# Reading a ferroxidase interface one side chain at a time

The surface this binder covered was mostly β-strand, with neighboring loops and a small piece of helix. A tryptophan and two prolines offered nonpolar surface, beside a tyrosine and several lysines and arginines. It belonged to a ferroxidase from Mucoromycota, possibly a single domain of that protein.

The target sequence: MTSRSFAPLFTSSSLRTYTTMKPSSPEPTYTTSDLSEDDYHTASDASMERMVEYFEDLGDEYEIPGYDVEYQVSSCKKSGVMTLKLGDKGTYVVNKQPPNKQLWLSSPTSGPKRYDFDAQHKIWFYGRDHHSLKYLLDTEITEAIGIEIDVPLDAAK

The starting design, a 65-residue minibinder: PPPPLTAEEYDLIVEFFAGIGIKSRERALRFLRQFLRNEGWDPEEDSEEIEERYREFLKRWDRAQ

Here is the predicted structure of the unmutated complex.
């Protein structure tokens, strides 16, 4: 009577849910990495460029009232500033802050925040609320304009 | 309580607020209050610390005008 076996229970639909959409752990404990200046610029430039390209492509695909994306680079400060205008829903600003090795955000909804980088998880995060910059932008902007937003910040290659 | 802000950080905050178009002292303080709350300072529990941050910020904001 060996029967360690068991059929796994019921099955089929749960299986799909588990395999694709839950690889990220909910509320991981992120840790600020001690980045060299070069590693900071590599990670931050990649994140800024992916974010800007995403929002530019979004504006080409949808007619969003008052929508505009600008990206300004300062070679003097080795910095960059994305300005995302959403018409009457407000303006988001994300900029590099090299002295602190951070990205800083101004949100019309949640105000100014600053984000550190976790090089293990490849994510910009704020540890006090355990939310990434991606989570904030996806959530707030989806709510603001009614288009599902999936900013490519969780792959900061 | 959150760690203290450095002198360089105050300069960065002033520059950031100016760069996003904040021009008045009153709006800058309202934005700073929101920044400090987002950083984890509690206005009811950390009032002395917050007041010191206001003073350090205003010194730099007023000079940058």
């Amino acid at each position: 009577m060996t029967s360690r076996s068991f059929a796994p229970l019921f099955t089929s639909s749960s299986l799909r849910t588990y395999t694709t959409m839950k690889p990220s752990s909910p509320e991981p404990t992120y840790t600020t990495s001690d980045l060299s200046e070069d590693d900071y610029h590599t990670a931050s430039d990649a994140s800024m460029e992916r974010m800007v390209e995403y929002f530019e492509d979004l504006g080409d695909e949808y007619e969003i009232p008052g929508y505009d994306v600008e990206y300004q680079v300062s070679s003097c400060k080795k910095s960059g500033v994305m300005t995302l205008k959403l018409g009457d829903k407000g303006t988001y600003v994300v900029n590099k802050q090299p002295p602190n090795k951070q990205l800083w955000l101004s949100s019309p909804t949640s105000g100014p925040k600053r984000y550190d980088f976790d090089a293990q998880h490849k994510i910009w995060f704020y540890g006090r609320d355990h939310h990434s910059l991606k989570y904030l932008l996806d959530t707030e902007i989806t709510e603001a304009i009614g288009i599902e937003i999936d900013v490519p910040l969780d792959a900061a290659k | 309580p959150p760690p203290p802000l450095t002198a360089e950080e105050y300069d960065l905050i002033v520059e950031f607020f100016a760069g996003i178009g904040i021009k008045s002292r009153e709006r800058a303080l309202r934005f700073l209050r929101q920044f400090l709350r987002n950083e984890g300072w509690d206005p009811e529990e950390d009032s002395e610390e917050i007041e010191e941050r206001y003073r350090e910020f205003l010194k730099r904001w007023d000079r940058a005008q």

All structures and binding outcomes here were computed, and none was measured.

Two binder helices formed the starting interface. Helix 1 laid L12, I13, F16, F17 and I20 across the target's W104 and its surroundings, while E9 and E15 made salt bridges. Helix 2 brought Q34, F35, N38 and E39 to the target's S110–R114 stretch, Y126 and R128.

## 1. F35->M

F35->M was flagged as a predicted loss of affinity against the starting design. On helix 2, phenylalanine had rested against the target's P112 and R114, and methionine reached both too. The contacts alone did not explain the loss, but a flexible chain may cover proline and arginine less well than a flat ring.

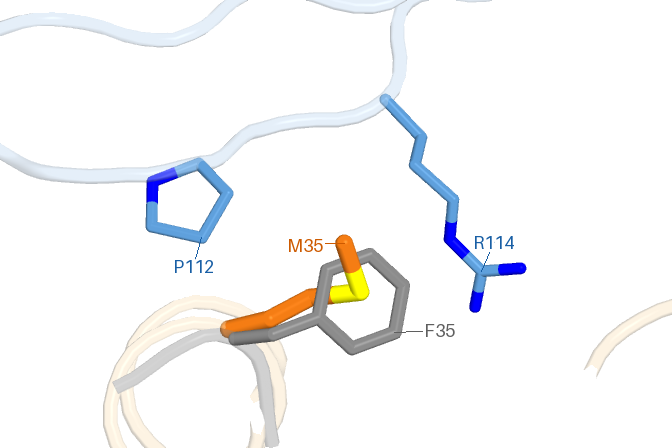
F35->M beside target P112 and R114, with the old side chain in gray, the new one in orange and target residues in blue. Throughout, dashed lines are the polar contacts of just the one model drawn; some don't hold up in repeat predictions, and the text doesn't count them.

## 2. F35->E

Next came F35->E, predicted to be a far looser binder than the best design so far. It could not be placed reliably on the target. Glutamate might seem a natural partner for the target's R114, but trading the ring for a charge probably removed useful nonpolar cover from P112.

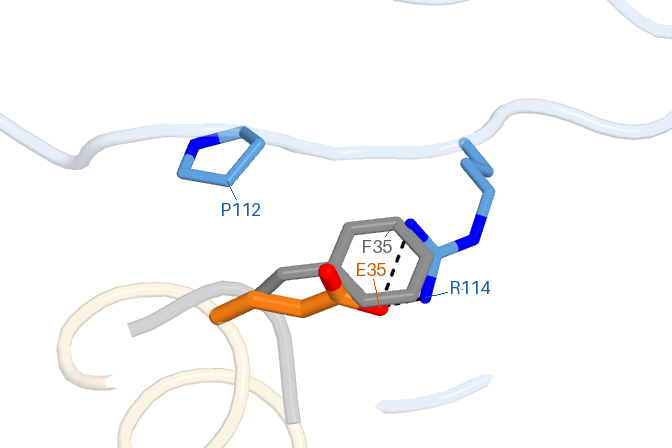
F35->E with target P112 and R114.

## 3. N38->R

Predicted affinity after N38->R stood far below that of the best design so far. Asparagine on helix 2 had hydrogen-bonded to the backbone of the target's S110 and P112 and leaned on K113. Arginine kept those bonds and added a main-chain bond to target R128, but lost K113, while binder F17 left P112. A long, positive side chain may have fitted poorly in this already basic patch.

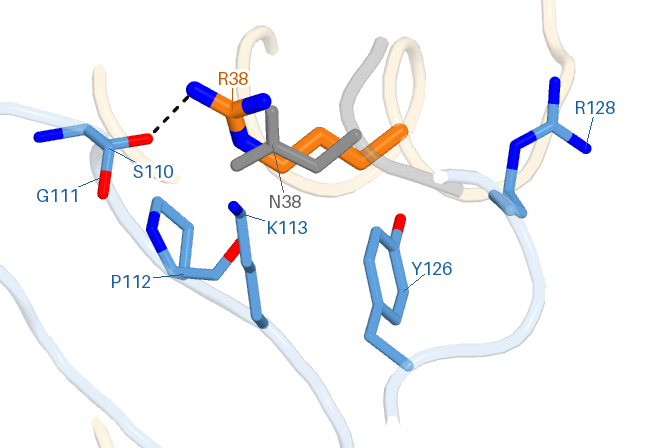
N38->R with target S110 through K113, Y126 and R128.

## 4. E39->S

One would expect the E39->S variant to bind much more weakly than the best design so far. Glutamate on helix 2 had formed a salt bridge with the target's R114, and its backbone had bonded to Y126 and R128. Short, neutral serine kept only the Y126 bond, and binder F17 lost P112. The missing charge pair was a likely cause.

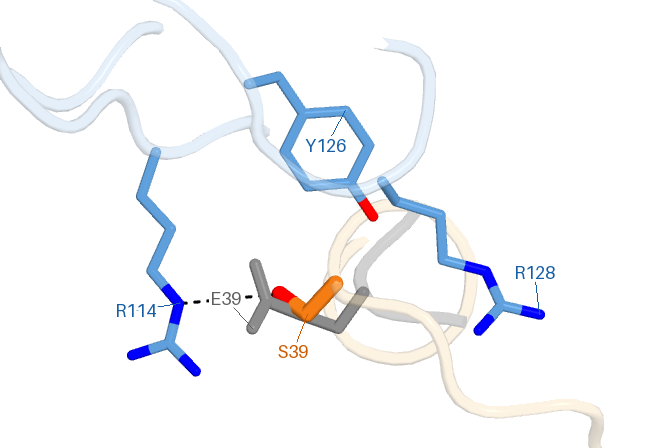
E39->S with target R114, Y126 and R128.

## 5. E9->Y

With E9->Y in place, the binder was predicted to bind far worse. E9 had given helix 1 its own salt bridge to the target's R114, and the tyrosine variant had no trustworthy bound arrangement. Either the lost charge or the added bulk could have been responsible.

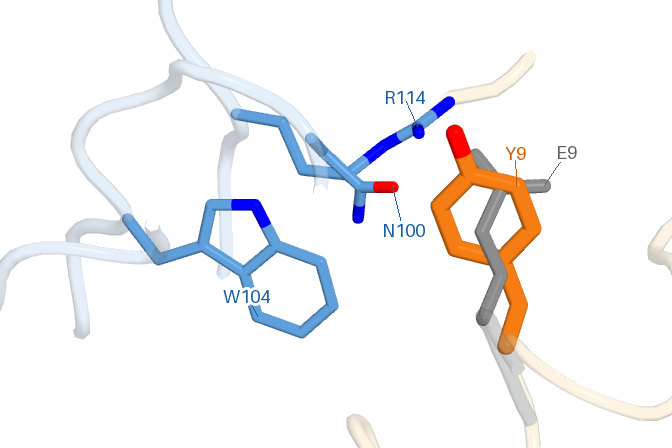
E9->Y with target N100, W104 and R114.

## 6. E39->Q

Once E39->Q was introduced, the predicted interaction weakened sharply. Glutamine still touched and hydrogen-bonded to the target's R114, but the salt bridge and the backbone bonds to Y126 and R128 were gone, as was binder F17's contact with P112. Since glutamine is nearly the same shape as glutamate, this pointed to the charge itself.

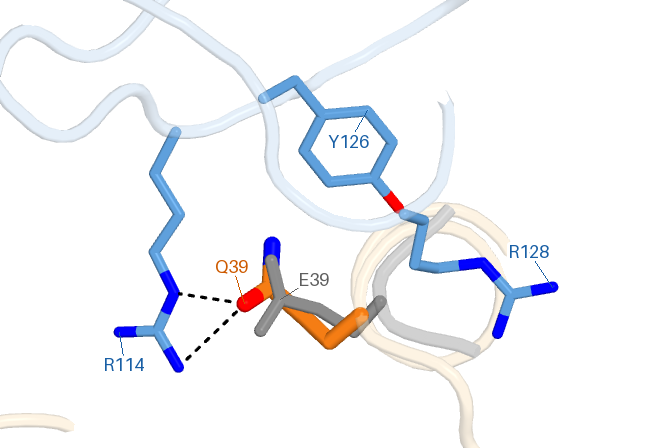
E39->Q with target R114, Y126 and R128.

## 7. F35->Y

F35->Y registered as little change in predicted affinity, so phenylalanine stayed. Tyrosine held on to the target's P112 but not R114, while binder N38 and E39 gained contacts with target Y126. Keeping a six-membered aromatic ring over the proline seemed to be enough.

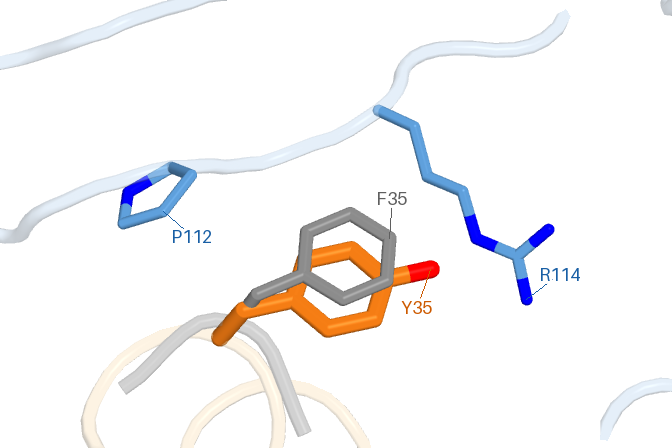
F35->Y with target P112 and R114.

## 8. N38->T

The N38->T variant came out as a looser predicted binder than the best design so far. Threonine preserved the contacts with the target's P112, K113 and Y126, but dropped the hydrogen bond to the S110 backbone, and binder F17 lost P112. A single hydroxyl apparently could not do all the work of asparagine's amide.

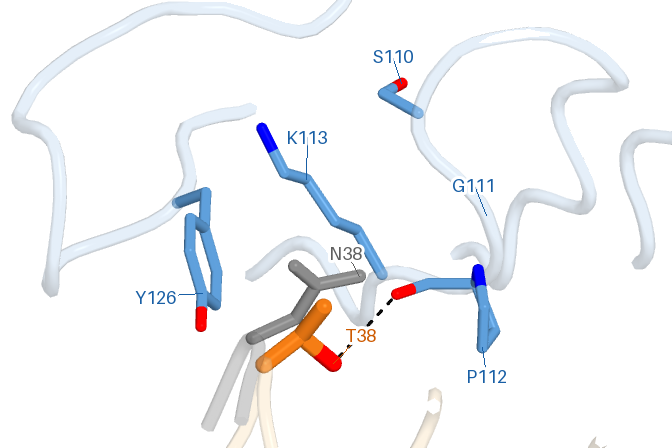
N38->T with target S110 through K113 and Y126.

## 9. E39->K

After E39->K, computed affinity fell far short of the best design so far. No convincing complex emerged. The replacement put a positive charge where glutamate had paired with the target's R114, close to R128, so repulsion was a reasonable explanation.

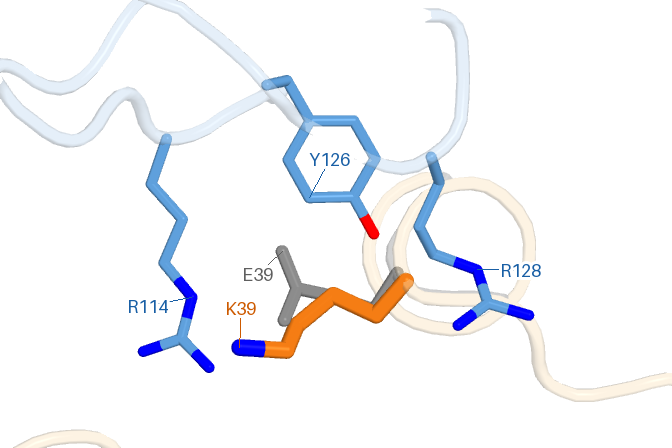
E39->K laid onto the earlier design's pose, with target R114, Y126 and R128.

## 10. N38->D

The N38->D variant would be expected to bind much less tightly than the best design so far. Aspartate lost the target's S110, P112 and K113, instead hydrogen-bonding to Y126 and touching R128. Binder F17 also left P112. Aspartate matches asparagine in size but lacks its NH2 donor, which probably left it unable to bond to backbone carbonyls.

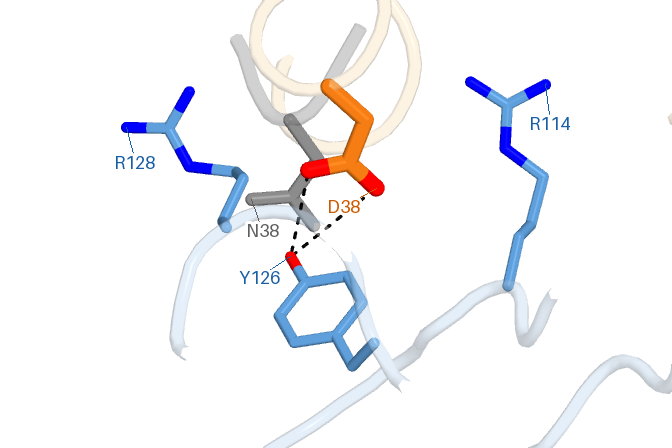
N38->D, with the old binder laid onto the new pose and target R114, Y126 and R128 drawn.

## 11. Q34->R

With Q34->R, the binder was predicted to bind better, and this variant became the best design so far. On helix 2, glutamine had hydrogen-bonded to the backbone of the target's S110 and lain against G111 and P112. Arginine gave these up for a bond to the T109 backbone.

Elsewhere, binder F31 met target S106, N38 settled against Y126, and E39 gained a hydrogen bond to Y126. The longer donor may have reached along the loop while letting its neighbors sit better.

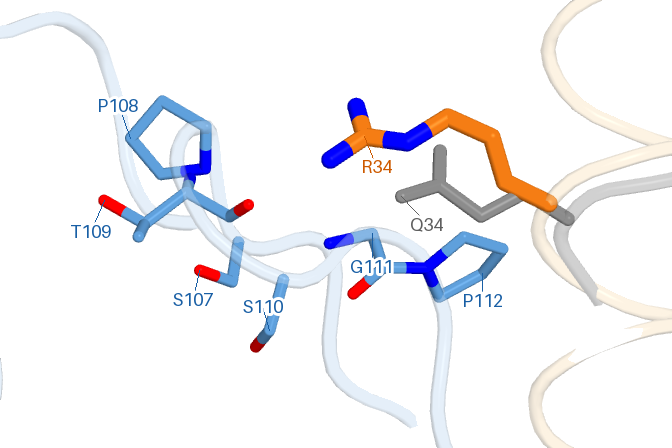
Q34->R with target S107 through P112.

## 12. F35->H

F35->H, made in the design now carrying R34, was flagged as a large predicted loss. Histidine touched the target's P112 and R114 just as phenylalanine had, so the contacts offered no explanation. Its smaller, more polar ring may have been a poor substitute for the six-membered rings of phenylalanine and tyrosine.

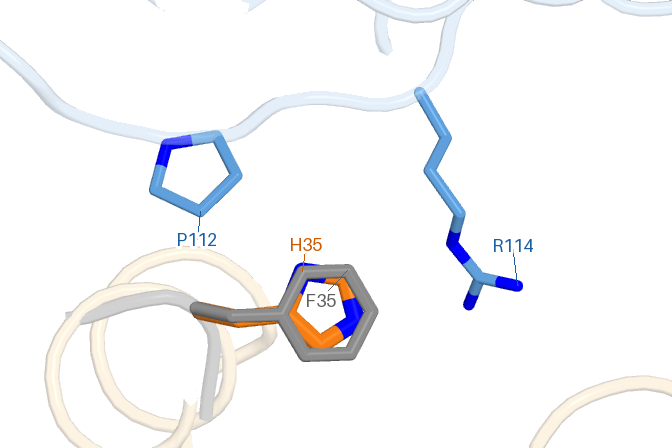
F35->H with target P112 and R114.

## 13. N38->Y

N38->Y gave a far looser predicted binder than the best design so far. Tyrosine stayed against the target's K113 and Y126 but lost the hydrogen bonds to the S110 and P112 backbone. Binder E39 lost its side-chain contacts with Y126 and F31 lost S106, though E9 gained a bond to target N100. The site seemed to prefer a compact amide to a bulky ring.

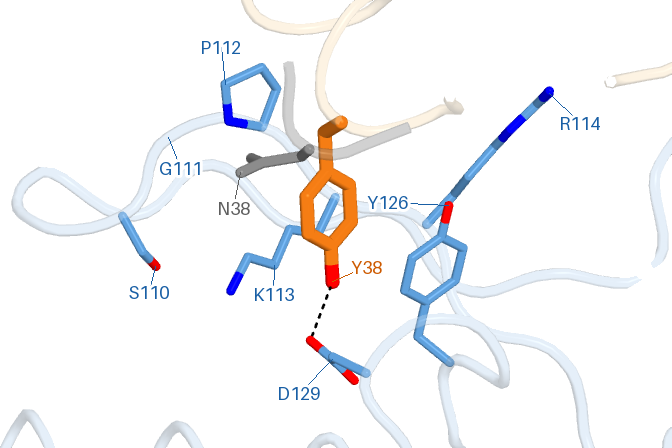
N38->Y with target S110 through R114, Y126 and D129.

## 14. E15->D

Predicted affinity after E15->D stood about level with the best design so far, and the replacement was not kept. Glutamate on helix 1 had paired with K77 in a target loop, whereas the shorter aspartate made no lasting contact. That salt bridge apparently contributed little.

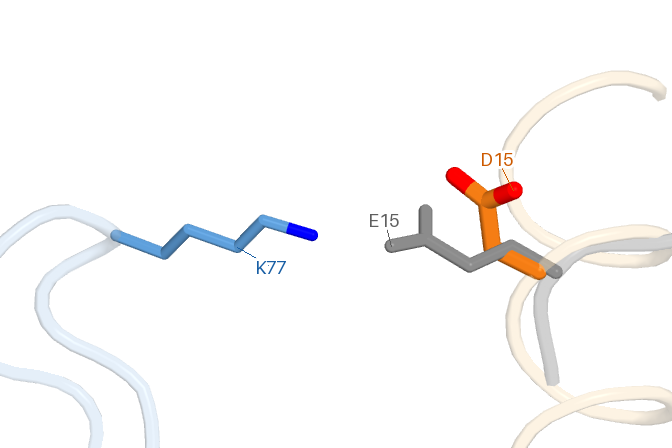
E15->D with target K77.

## 15. I20->V

One would expect the I20->V variant to bind about as tightly as the best design so far, which kept isoleucine. This helix 1 residue had touched the target's V93 and S106. Valine, one carbon smaller, reached only V93, suggesting that the S106 contact was dispensable here.

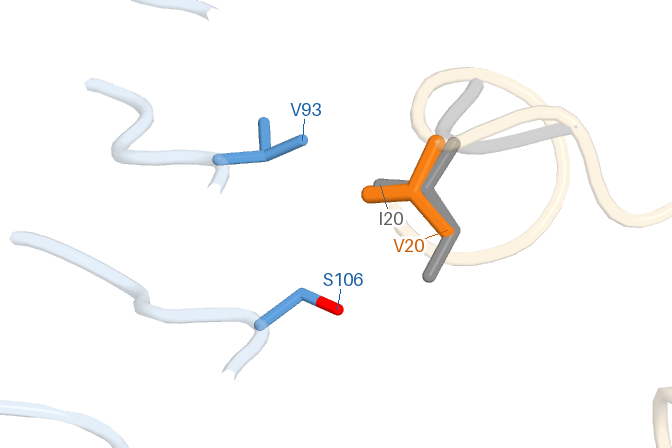
I20->V with target V93 and S106.

## 16. F16->K

With F16->K in place, predicted binding was far worse. Phenylalanine on helix 1 had lain across the target's N95, W104, L105 and S106, and the lysine variant found no dependable position. A flexible, charged chain was probably ill suited to covering this uncharged strand surface.

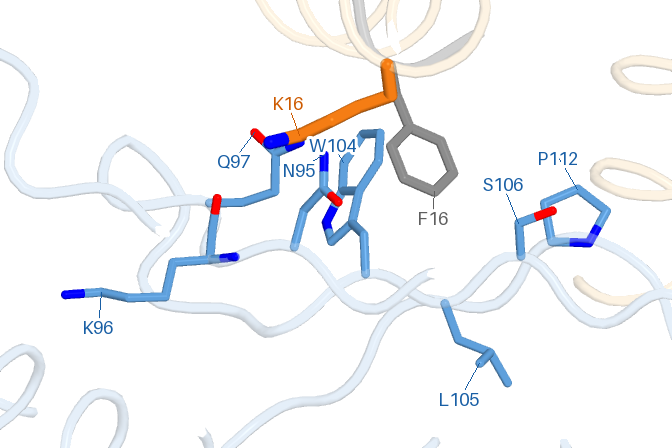
F16->K laid onto the earlier design's pose, with target N95 through Q97, W104 through S106 and P112.

## 17. F16->I

Once F16->I was introduced, the modelled interaction weakened greatly. Isoleucine kept only the target's W104 from the ring's former partners. Binder L12 shifted from target P99 to Q97, F35 gained W104, and F31 lost S106. Being hydrophobic was apparently not enough, and the site seemed to need the ring's breadth.

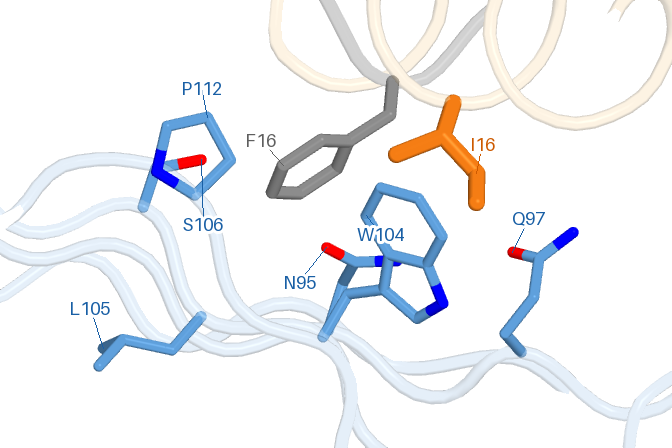
F16->I with target N95, Q97, W104 through S106 and P112.

## 18. E39->A

E39->A was marked as a large predicted drop in affinity. In the R34 design, glutamate had formed salt bridges with both R114 and R128 of the target, besides touching and hydrogen-bonding to Y126. A methyl group could supply neither charge nor reach, and the variant's placement was too uncertain to interpret.

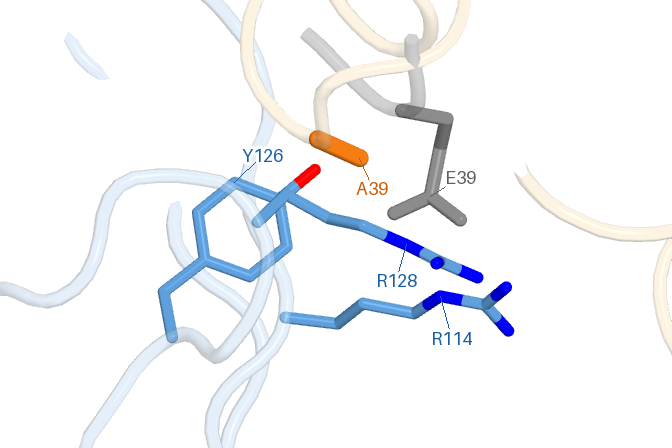
E39->A laid onto the earlier design's pose, with target R114, Y126 and R128.

## 19. R53->M

R53->M produced a tighter predicted binder than the best design so far and was kept. Neither side chain at this helix 3 position made lasting contact with the target. Binder R34 gained contacts with target S110, G111 and P112, while F31 lost S106 and P112. The effect was presumably indirect, perhaps through the binder's own packing or its reduced positive charge, but the contacts did not settle why.

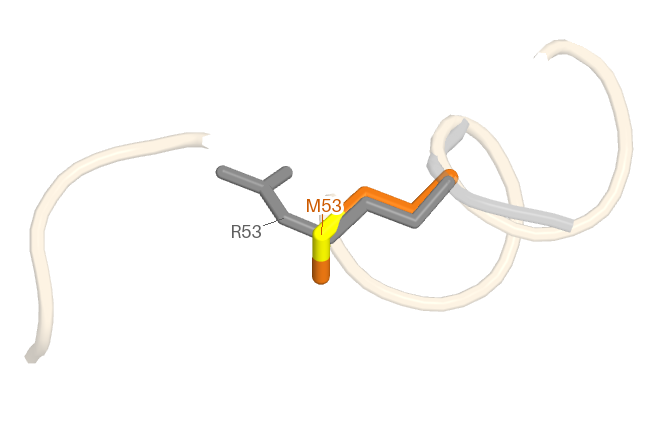
R53->M, with no target residue close enough to be drawn.

## What this target wants from a binder

The best design overall carried Q34->R and R53->M. It was predicted to bind far better than the start, with a confidently modelled interface.

Its sequence: PPPPLTAEEYDLIVEFFAGIGIKSRERALRFLRRFLRNEGWDPEEDSEEIEEMYREFLKRWDRAQ

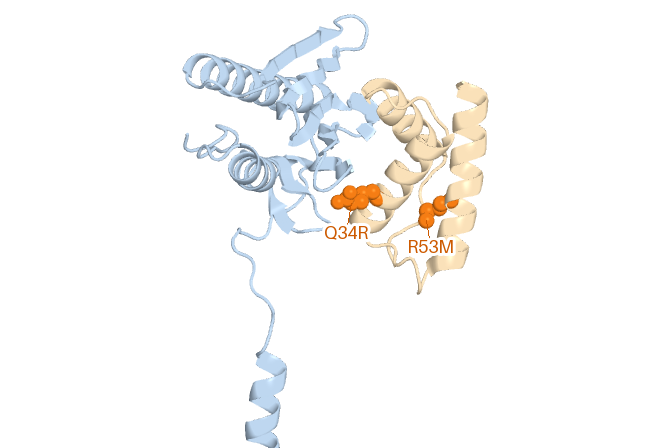
The final complex, with the target in pale blue, the binder in pale orange and the side chains that differ from the start as orange spheres.

On helix 1, the predictions favored phenylalanine at 16 over the target's W104 and neighboring strand residues, and glutamate at 9 facing R114. Binder L12, I13 and F17 completed the nonpolar face but were never varied. Positions 15 and 20 tolerated slightly shorter side chains.

On helix 2, they favored arginine at 34 to reach the target's T109 backbone, and phenylalanine or tyrosine at 35 over P112. Position 38 did best with asparagine, bonded to the S110 and P112 backbone, and position 39 with glutamate, paired with R114 and R128. Away from the interface, methionine at 53 was preferred to arginine.

The predictions argued against removing the acids at 9 and 39, giving up the six-membered rings at 16 and 35, or swapping the amide at 38 for a charge, a hydroxyl or a bulky ring. Keeping the same target partners was no guarantee either, since methionine and histidine at 35 both did so and still lost predicted affinity.